The target is a MoaD/ThiS family protein from Kocuria.

Target sequence: MTVHYFAAAKAARGVETEELDISDLGNGSPTTLADVLAHLGSAHTEGRASGKTLTEVFARCTFLVDGTSSRREDAVPSTGRLDIMPPFAGG

Starting antibody Fv, with heavy (HC) and light (LC) chains each numbered sequentially: VH: QVQLQQPGTELVNPGASLKMSCKTSGYTFTDLWIHWVKQTPGQGLEWIGAIDLEDGEISYSQKFKGKATLTTDTSSSTAYMQLSSLTSEDSAVYYCARQENLALAYWGQGTSVTVSS VL: QIVLTQSPSSLAVSVGEKVTLSCKSSQSDPEDSPFRKLLAWYQQKSGRSPKLLLHWASQLESGVPDRFTGSGSGTDFTLTISSVKAEDLAVYYCQQSMEEPMTFGGGTKLEIK

Computed backbone of the complex, before any changes:
Amino acid sequence: MTVHYFAAAKAARGVETEELDISDLGNGSPTTLADVLAHLGSAHTEGRASGKTLTEVFARCTFLVDGTSSRREDAVPSTGRLDIMPPFAGG
Amino acid sequence: QVQLQQPGTELVNPGASLKMSCKTSGYTFTDLWIHWVKQTPGQGLEWIGAIDLEDGEISYSQKFKGKATLTTDTSSSTAYMQLSSLTSEDSAVYYCARQENLALAYWGQGTSVTVSS
Amino acid sequence: QIVLTQSPSSLAVSVGEKVTLSCKSSQSDPEDSPFRKLLAWYQQKSGRSPKLLLHWASQLESGVPDRFTGSGSGTDFTLTISSVKAEDLAVYYCQQSMEEPMTFGGGTKLEIK
Repeated sequence: MTVHYFAAAKAARGVETEELDISDLGNGSPTTLADVLAHLGSAHTEGRASGKTLTEVFARCTFLVDGTSSRREDAVPSTGRLDIMPPFAGG
Repeated sequence: QVQLQQPGTELVNPGASLKMSCKTSGYTFTDLWIHWVKQTPGQGLEWIGAIDLEDGEISYSQKFKGKATLTTDTSSSTAYMQLSSLTSEDSAVYYCARQENLALAYWGQGTSVTVSS
Repeated sequence: QIVLTQSPSSLAVSVGEKVTLSCKSSQSDPEDSPFRKLLAWYQQKSGRSPKLLLHWASQLESGVPDRFTGSGSGTDFTLTISSVKAEDLAVYYCQQSMEEPMTFGGGTKLEIK
């Protein structure tokens, strides 16, 4: 799965895009968006956007999975695109 | 089922302040932002600002800085908007709305504010 | 700030006709940006609060009839009602979330004849 970070999420992560293997994040169950976000937030703890960690930035984001807005409990495909979109490009 | 409850009508004097409530119920995991929107016949729909119900982060439209103050009570899932120094130009319907997917998915029924005079 | 221009300002049509409403944005994001589609459509009936019909330009809200379709990206957006019903009498607003402040179009009043 390809992850795209915008605005404050890009600042806190330090990259614009990355490839992520999500096959094991669900621990035998279908991987959810929540599983992906928890993994990314725990793996990348040092970056900041206006004093916020990546995990704190995620709390205010909308997430697109293959161009469709998705909830944290939704299963995500092992391939495709995740866009991490902060509210109001202000950050 | 997401719902937003607003008081229906407020009649207030010029120069006063008014604090109105937006009590939310129902559940979404990902979007805790409450937006405030002013509606008048002459200016249509105007975005005032938004507040996050969980951490109280705020964004204001520049036009409404100094006029509107947004607060929240996380324990009661209630957002508040205070309007200061009321004039007849503040007479409007004020909506609160809950964001989902960067759109205003759930709306209160609106508070009709009339500033007498 | 982004200005949204809706056209026509009003129209009257017969039940069963196809209607296309326009919303034009004063700004656009880069061609491959997901922000190019951050436009919503609302229906407001007299005396009622707005109701979200579509988000992300074309994504239909749950419970909204499929005669409503949206299209567009960047600057030119449309809302189409494939076969108008009497209950579609309303003002229709577009709204952008591409940048702060959020802004609304001026509305299109749809009347049924």

All structures and binding effects here were computed, and none was tested experimentally.

## Trial 1: HC N101Y / LC P34F

HC N101 hydrogen-bonded to target S69, and LC P34 rested against target F6, D83 and M85. With aromatics at both positions, predicted affinity fell, so the starting design stayed the parent, the best design so far. The variant could not be placed reliably on the target, leaving the cause uncertain.

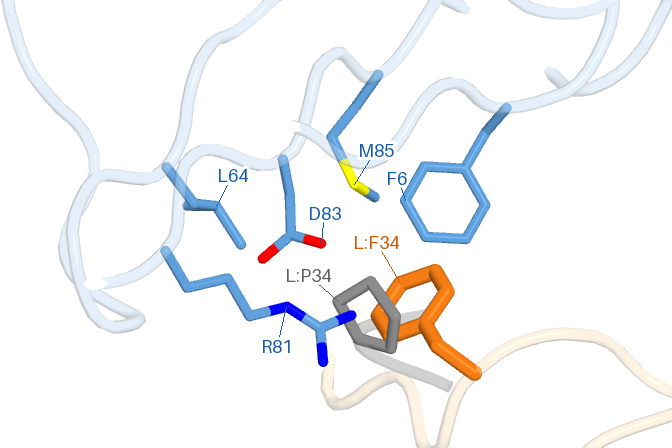
LC P34F overlaid on the parent's pose, with the old side chain gray, the new one orange, and target F6, L64, R81, D83 and M85 blue. Dashes in these pictures mark polar contacts in a single prediction; the discussion ignores those that don't recur across predictions.

## Trial 2: HC D55L / LC D32S / LC F35L

HC D55 formed a salt bridge with target R60, LC D32 grazed target R81, and LC F35 lay against target F6 and M85. The prediction hardly moved, and the parent was kept.

In a shifted pose, HC L55 packed against target R60, LC S32 hydrogen-bonded to target R81, and LC L35 retained only target F6. Gains and losses may have cancelled.

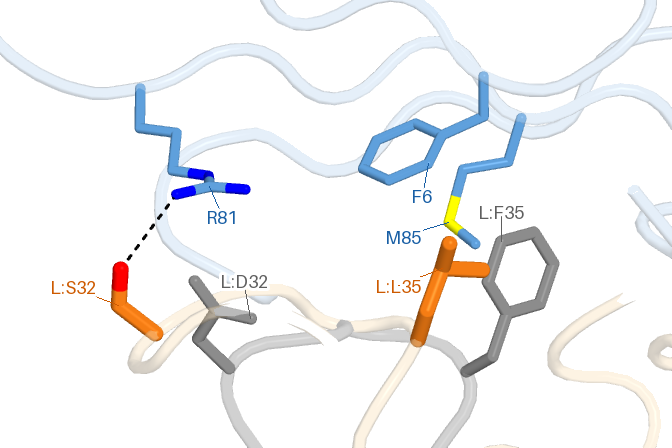
LC F35L / LC D32S beside target F6, R81 and M85.

## Trial 3: HC F29W / HC E57S / LC H55S

Neither HC F29 nor HC E57 contacted the target consistently, while LC H55 brushed target S69. The variant came out about level in the prediction and was set aside. HC W29 just reached target R72 and neither serine found a partner, suggesting these positions contributed little in this pose.

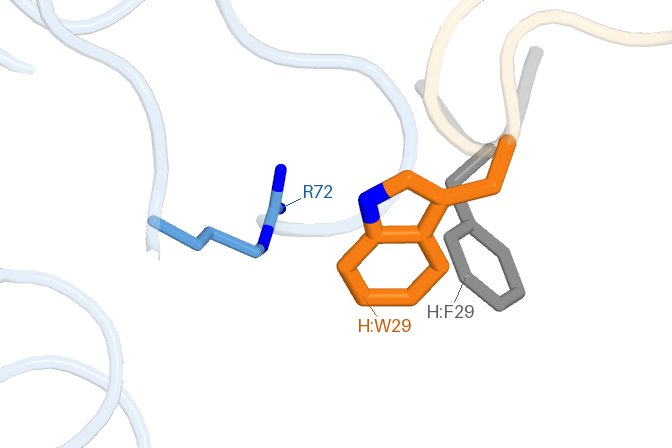
HC F29W near target R72, with the parent overlaid on the new pose.

## Trial 4: HC H35Y

HC H35 sat against the ring of target F88. Swapping it for tyrosine improved the modelled interface, and this variant became the parent.

HC Y35 packed against target F88 and A89 and hydrogen-bonded to the F88 backbone. HC W47 also gained contact with target G90 and G91, and HC S59 bonded to the latter's backbone. The longer, hydroxyl-tipped ring probably helped seat the target's C-terminal tail.

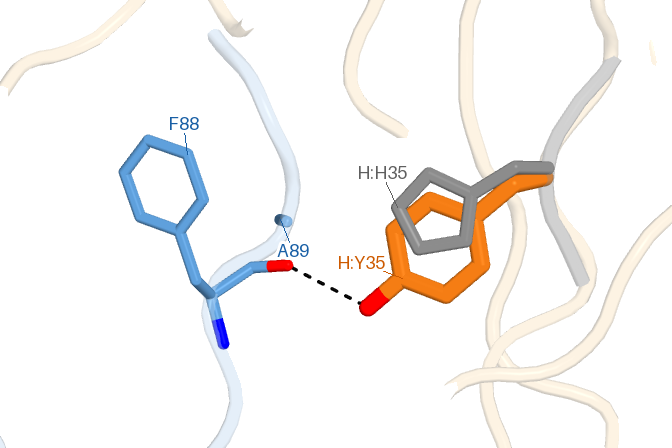
HC H35Y beside target F88 and A89, with the parent overlaid on the new pose.

## Trial 5: LC M98H / LC E100R

LC M98 had no stable contact, whereas LC E100 lay against target F88, G90 and G91. Predicted affinity rose sharply, and both swaps were carried forward.

LC R100 kept the packing against target F88 and hydrogen-bonded to the target's G91 backbone, while LC H98 only skimmed the terminal glycines. Since G91 ends the modelled target chain, a positive side chain plausibly suited it better than an acid, though neither swap was tested alone. HC Y35 lost its hydrogen bond here, so that bond was apparently dispensable.

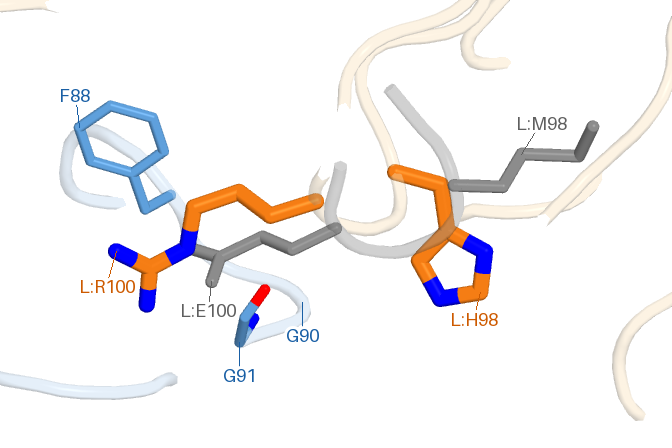
LC E100R / LC M98H with target F88, G90 and G91.

## Trial 6: HC L32G / HC I58T / HC Q99S

HC L32 leaned on target R60, while HC I58 and HC Q99 had no regular partners. The three smaller residues came out ahead in the prediction and joined the parent.

HC G32 scarcely reached target R60, and the other two still made no consistent contact. Elsewhere, LC H55 gained a hydrogen bond to target S69, LC W56 met target T62, and LC R100 packed against target G91. Removing bulk may have let neighbouring loops settle closer.

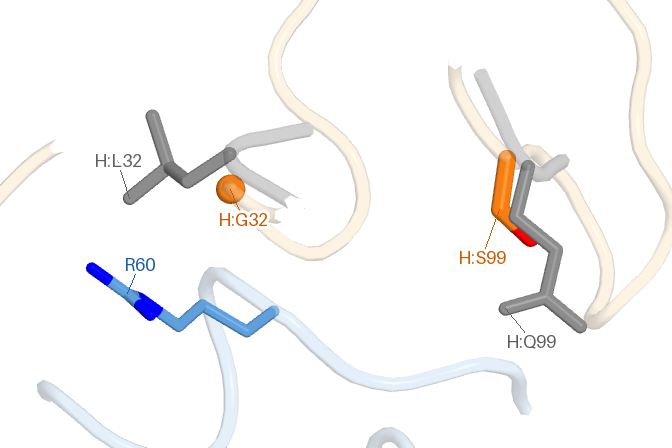
HC L32G / HC Q99S, shown with target R60.

## Trial 7: LC F35W / LC Q59K / LC R100Y

LC F35 covered target F6, M85, A89 and G90. LC Q59 packed against target T68 and S69 and hydrogen-bonded to the serine, while LC R100 held target F88 and G91. The swaps were predicted to destabilize the complex severely and were dropped.

The pose shifted, with LC W35 retaining only target F6 and M85, LC K59 disengaged, and LC Y100 merely grazing target G90. Any of these losses could have contributed.

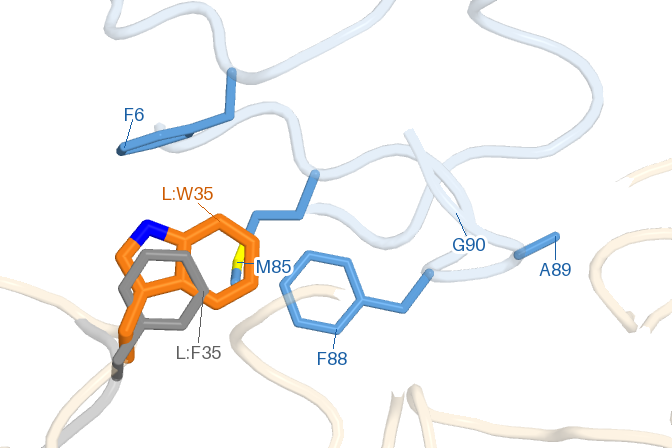
LC F35W among target F6, M85, F88, A89 and G90.

## Trial 8: HC T30Y / LC R100L

HC T30 lightly touched target A59 and R60, and LC R100 combined packing against target F88 and G91 with hydrogen bonds to the G91 backbone. The modelled interface deteriorated badly, so the parent stood.

HC Y30 remained as peripheral as the threonine. LC L100 still met target F88 but lost G91, which seems the likelier cause: leucine can mimic arginine's hydrocarbon stem, but not its charged, hydrogen-bonding tip.

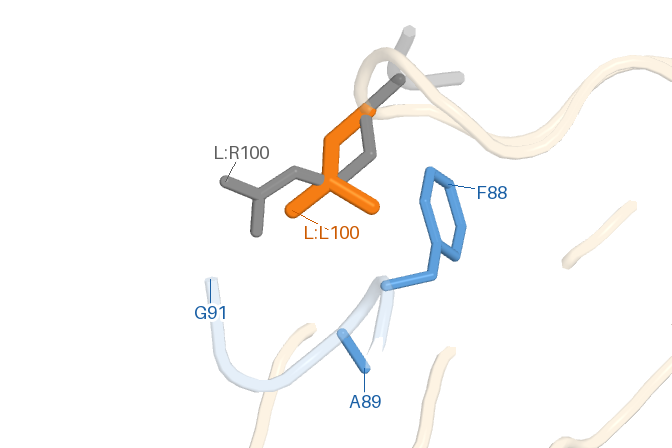
LC R100L next to target F88, A89 and G91.

## Trial 9: HC F29L

HC F29 made only glancing contact with target A59. Leucine left predicted affinity essentially unchanged and was not adopted. HC L29 had no lasting contact, so the ring's light touch probably counted for little.

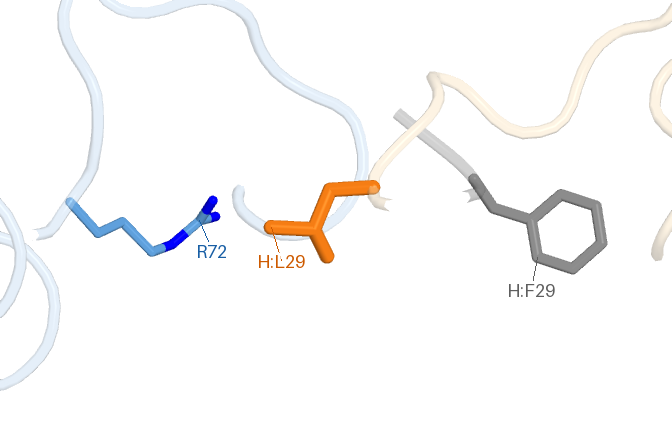
HC F29L, shown with target R72.

## Trial 10: HC W33L / LC D32E / LC Q59N

HC W33 lay across target P87 and F88, LC D32 brushed target R81, and LC Q59 engaged target T68 and S69. This variant finished far behind in the prediction and was discarded.

HC L33 touched target P87 and A89, and both it and HC Y35 were off target F88. LC N59, one methylene shorter than glutamine, lost its partners. A new bond from the LC E32 backbone to target R81 apparently could not offset the smaller side chains at the other two sites.

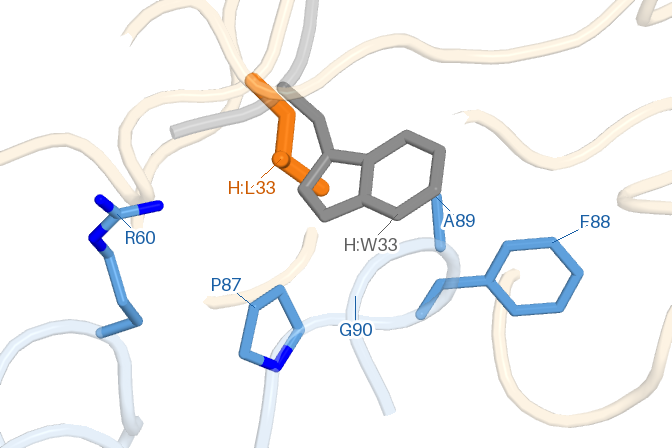
HC W33L with target R60 and P87 through G90.

## Trial 11: HC S59K

HC S59 sat at the edge of target F88. Lysine made no clear difference to predicted binding, and serine was retained. HC K59 packed against target F88, but LC R100 lost its packing and its backbone-to-backbone bond with target G91, perhaps an even trade.

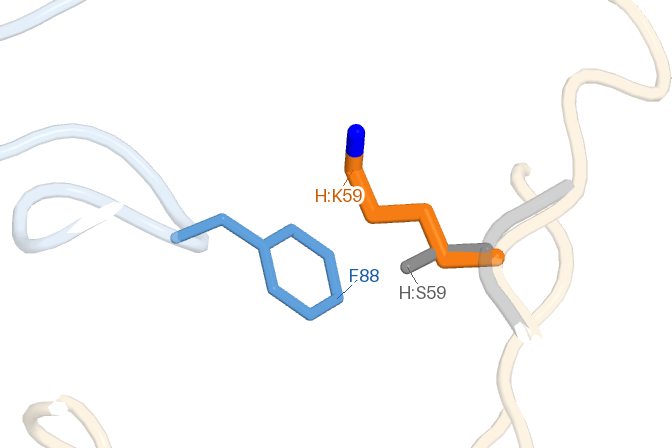
HC S59K beside target F88.

## Trial 12: HC T30E / LC Q59S

HC T30 skimmed target A59 and R60, while LC Q59 touched target T68 and bonded to both backbone and side chain of target S69. Predicted affinity fell steeply, and neither swap was kept.

HC E30 gained a hydrogen bond to target T62, but LC S59 had no stable contact, and LC H55 and LC W56 each lost one. As with lysine and asparagine, glutamine's combination of reach and amide chemistry was probably missed, although it was never replaced alone.

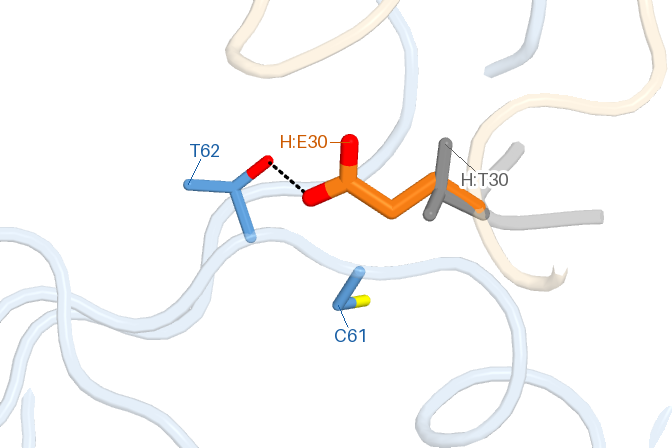
HC T30E near target C61 and T62.

## Trial 13: HC F29D / HC E100A / LC D29G

HC F29 grazed target A59, and neither HC E100 nor LC D29 had a consistent partner. Together the swaps were predicted to stabilize the complex, making this the new parent.

None of the new residues contacted the target steadily, so direct contacts did not explain the gain. Loop adjustments may have helped: HC S59 packed against target F88, the HC N101 backbone bonded to target T62, and LC Q59 bonded to the backbone of target G67.

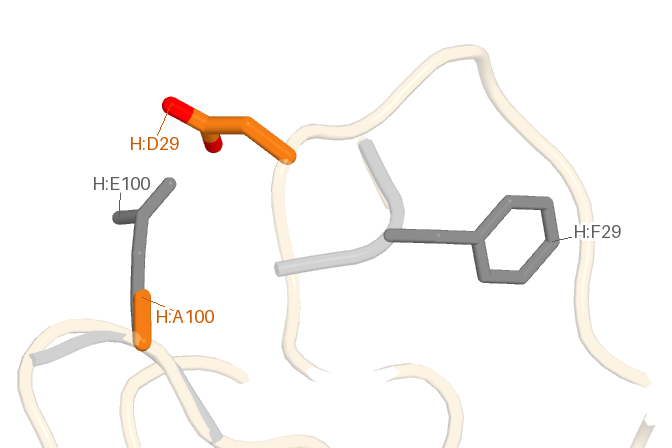
HC F29D / HC E100A, with the parent overlaid on the new pose and no target residue near enough to draw.

## Trial 14: HC G32Y / HC W33Y / LC R100Y

HC G32 just reached target R60, HC W33 covered target P87 and F88, and LC R100 gripped target F88 and G91. With three tyrosines, the modelled interface deteriorated greatly, and the parent was retained.

HC Y32 packed against target R60, but HC Y33 exchanged target F88 for A89. LC Y100 met target F88 and G90 without bonding to G91. Aromatic bulk alone seemed insufficient to hold the tail as before.

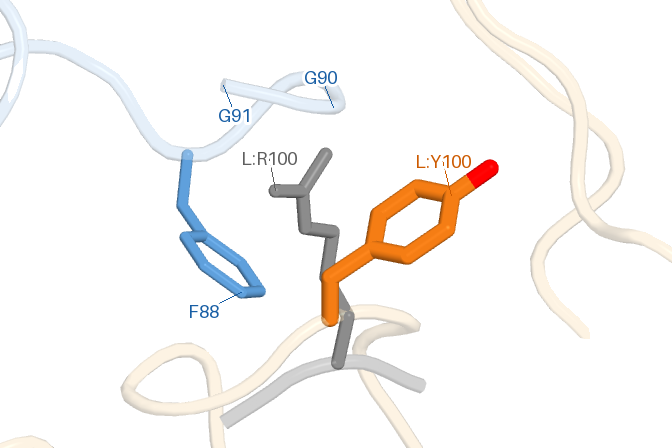
LC R100Y alongside target F88, G90 and G91.

## Trial 15: HC D52T / HC L102R / LC P34L

HC D52 formed a salt bridge with target R60, the HC L102 backbone bonded to target T62, and LC P34 rested on target F6 and M85. The combination came out far behind in the prediction and went no further.

HC R102 packed against target M85 and F88 and bonded to the target backbone at P86 and P87, while LC L34 moved to target L64 and D83. However, HC T52 could not keep the salt bridge, and HC W33 and HC Y35 both lost target F88. Those losses probably outweighed the new contacts.

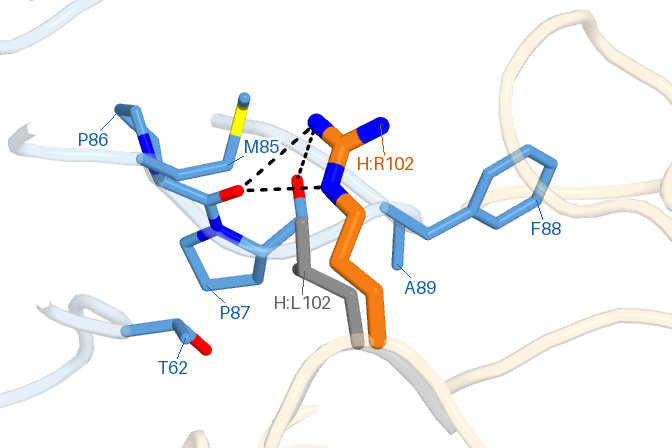
HC L102R among target T62 and M85 through A89.

## Trial 16: HC D52Y

The carboxylate of HC D52 paired with target R60. This single swap caused a large fall in predicted affinity, so aspartate stayed.

HC Y52 still packed against target R60, but the salt bridge vanished, as did the HC D31 backbone bond to that arginine. Together with the threonine variant, this suggested that the site needed a negative charge, with neutral packing a poor substitute.

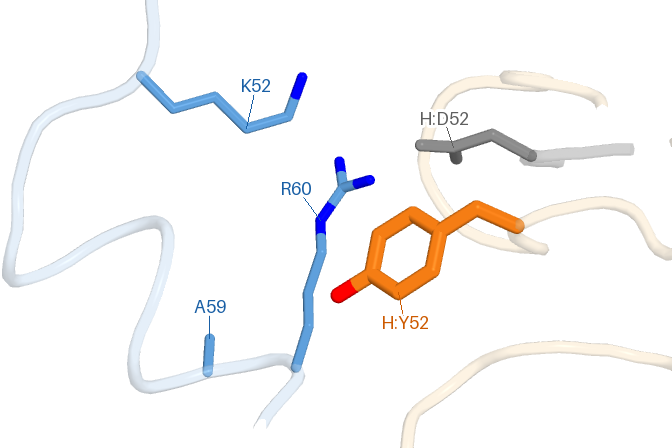
HC D52Y near target K52, A59 and R60.

## Trial 17: HC L102S / LC F35L

HC L102 bonded through its backbone to target T62, and LC F35 spanned target F6, M85, A89 and G90. The prediction was roughly a tie, leaving the parent in place.

HC S102 kept the backbone bond and added a side-chain bond to target T62, though HC N101 lost its own. LC L35 retained all but target F6. Both replacements seemed to preserve most of what mattered.

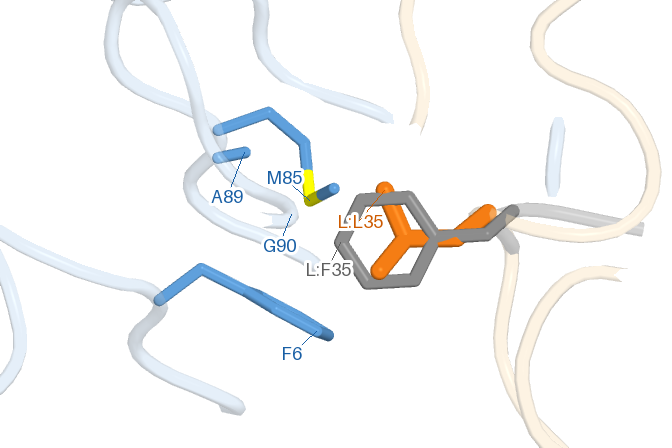
LC F35L with target F6, M85, A89 and G90.

## Trial 18: HC D31S / HC Y35H

HC D31 touched target P87 and bonded through its backbone to target R60, while HC Y35 lay against target F88. The pair was predicted to destabilize the complex strongly and was rejected.

HC S31 only packed against target R60. HC H35 still touched target F88, but backbone bonds from HC N101 to target T62 and from LC R100 to target G91 disappeared. Reversing trial 4 probably contributed, though the serine may also have been costly.

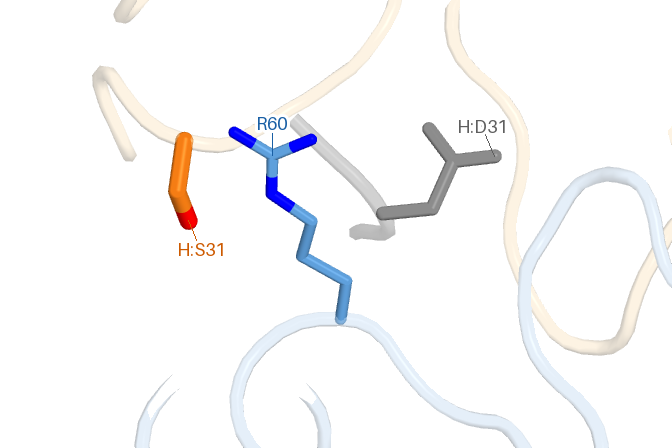
HC D31S beside target R60, with the parent overlaid on the new pose.

## The final design and what the predictions favor

The best design came from trial 13 and was far ahead of the start in predicted affinity, with a confidently modelled interface. It carried HC F29D / L32G / H35Y / I58T / Q99S / E100A and LC D29G / M98H / E100R.

Final sequence: VH: QVQLQQPGTELVNPGASLKMSCKTSGYTDTDGWIYWVKQTPGQGLEWIGAIDLEDGETSYSQKFKGKATLTTDTSSSTAYMQLSSLTSEDSAVYYCARSANLALAYWGQGTSVTVSS VL: QIVLTQSPSSLAVSVGEKVTLSCKSSQSGPEDSPFRKLLAWYQQKSGRSPKLLLHWASQLESGVPDRFTGSGSGTDFTLTISSVKAEDLAVYYCQQSHERPMTFGGGTKLEIK

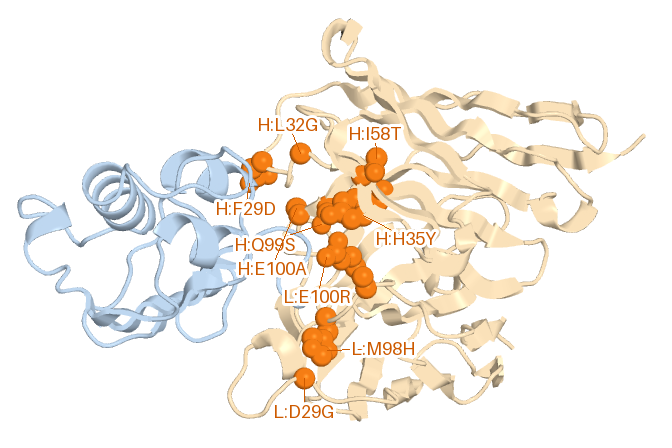
The final complex, with the target pale blue, the binder pale orange, and side chains changed from the start as orange spheres.

The predictions favor enclosing the target's tail, with tryptophan at HC 33 against target P87 and F88, tyrosine at HC 35 against target F88, and arginine at LC 100 hydrogen-bonding to target G91. Only the tyrosine's benefit was isolated, but every variant that replaced one of these three fell far behind.

Around the target's basic residues they favor acids, most clearly HC D52 opposite target R60. In the final model, HC E54 also paired with target K52 and R60, and HC D55 with target K52. The target's G67 to S69 loop appears best served by glutamine at LC 59.

The target's hydrophobic patch of F6, L64 and M85 suits nonpolar cover from LC P34, LC F35 and LC W56. Leucine at LC 35 was tolerated in combination with other swaps, as was serine at HC 102, where the backbone supplied the bond to target T62.

The predictions argue against neutralizing HC D52, shortening LC Q59, shrinking the aromatics around target F88, or giving up the bonds to target G91, even for extra contacts elsewhere.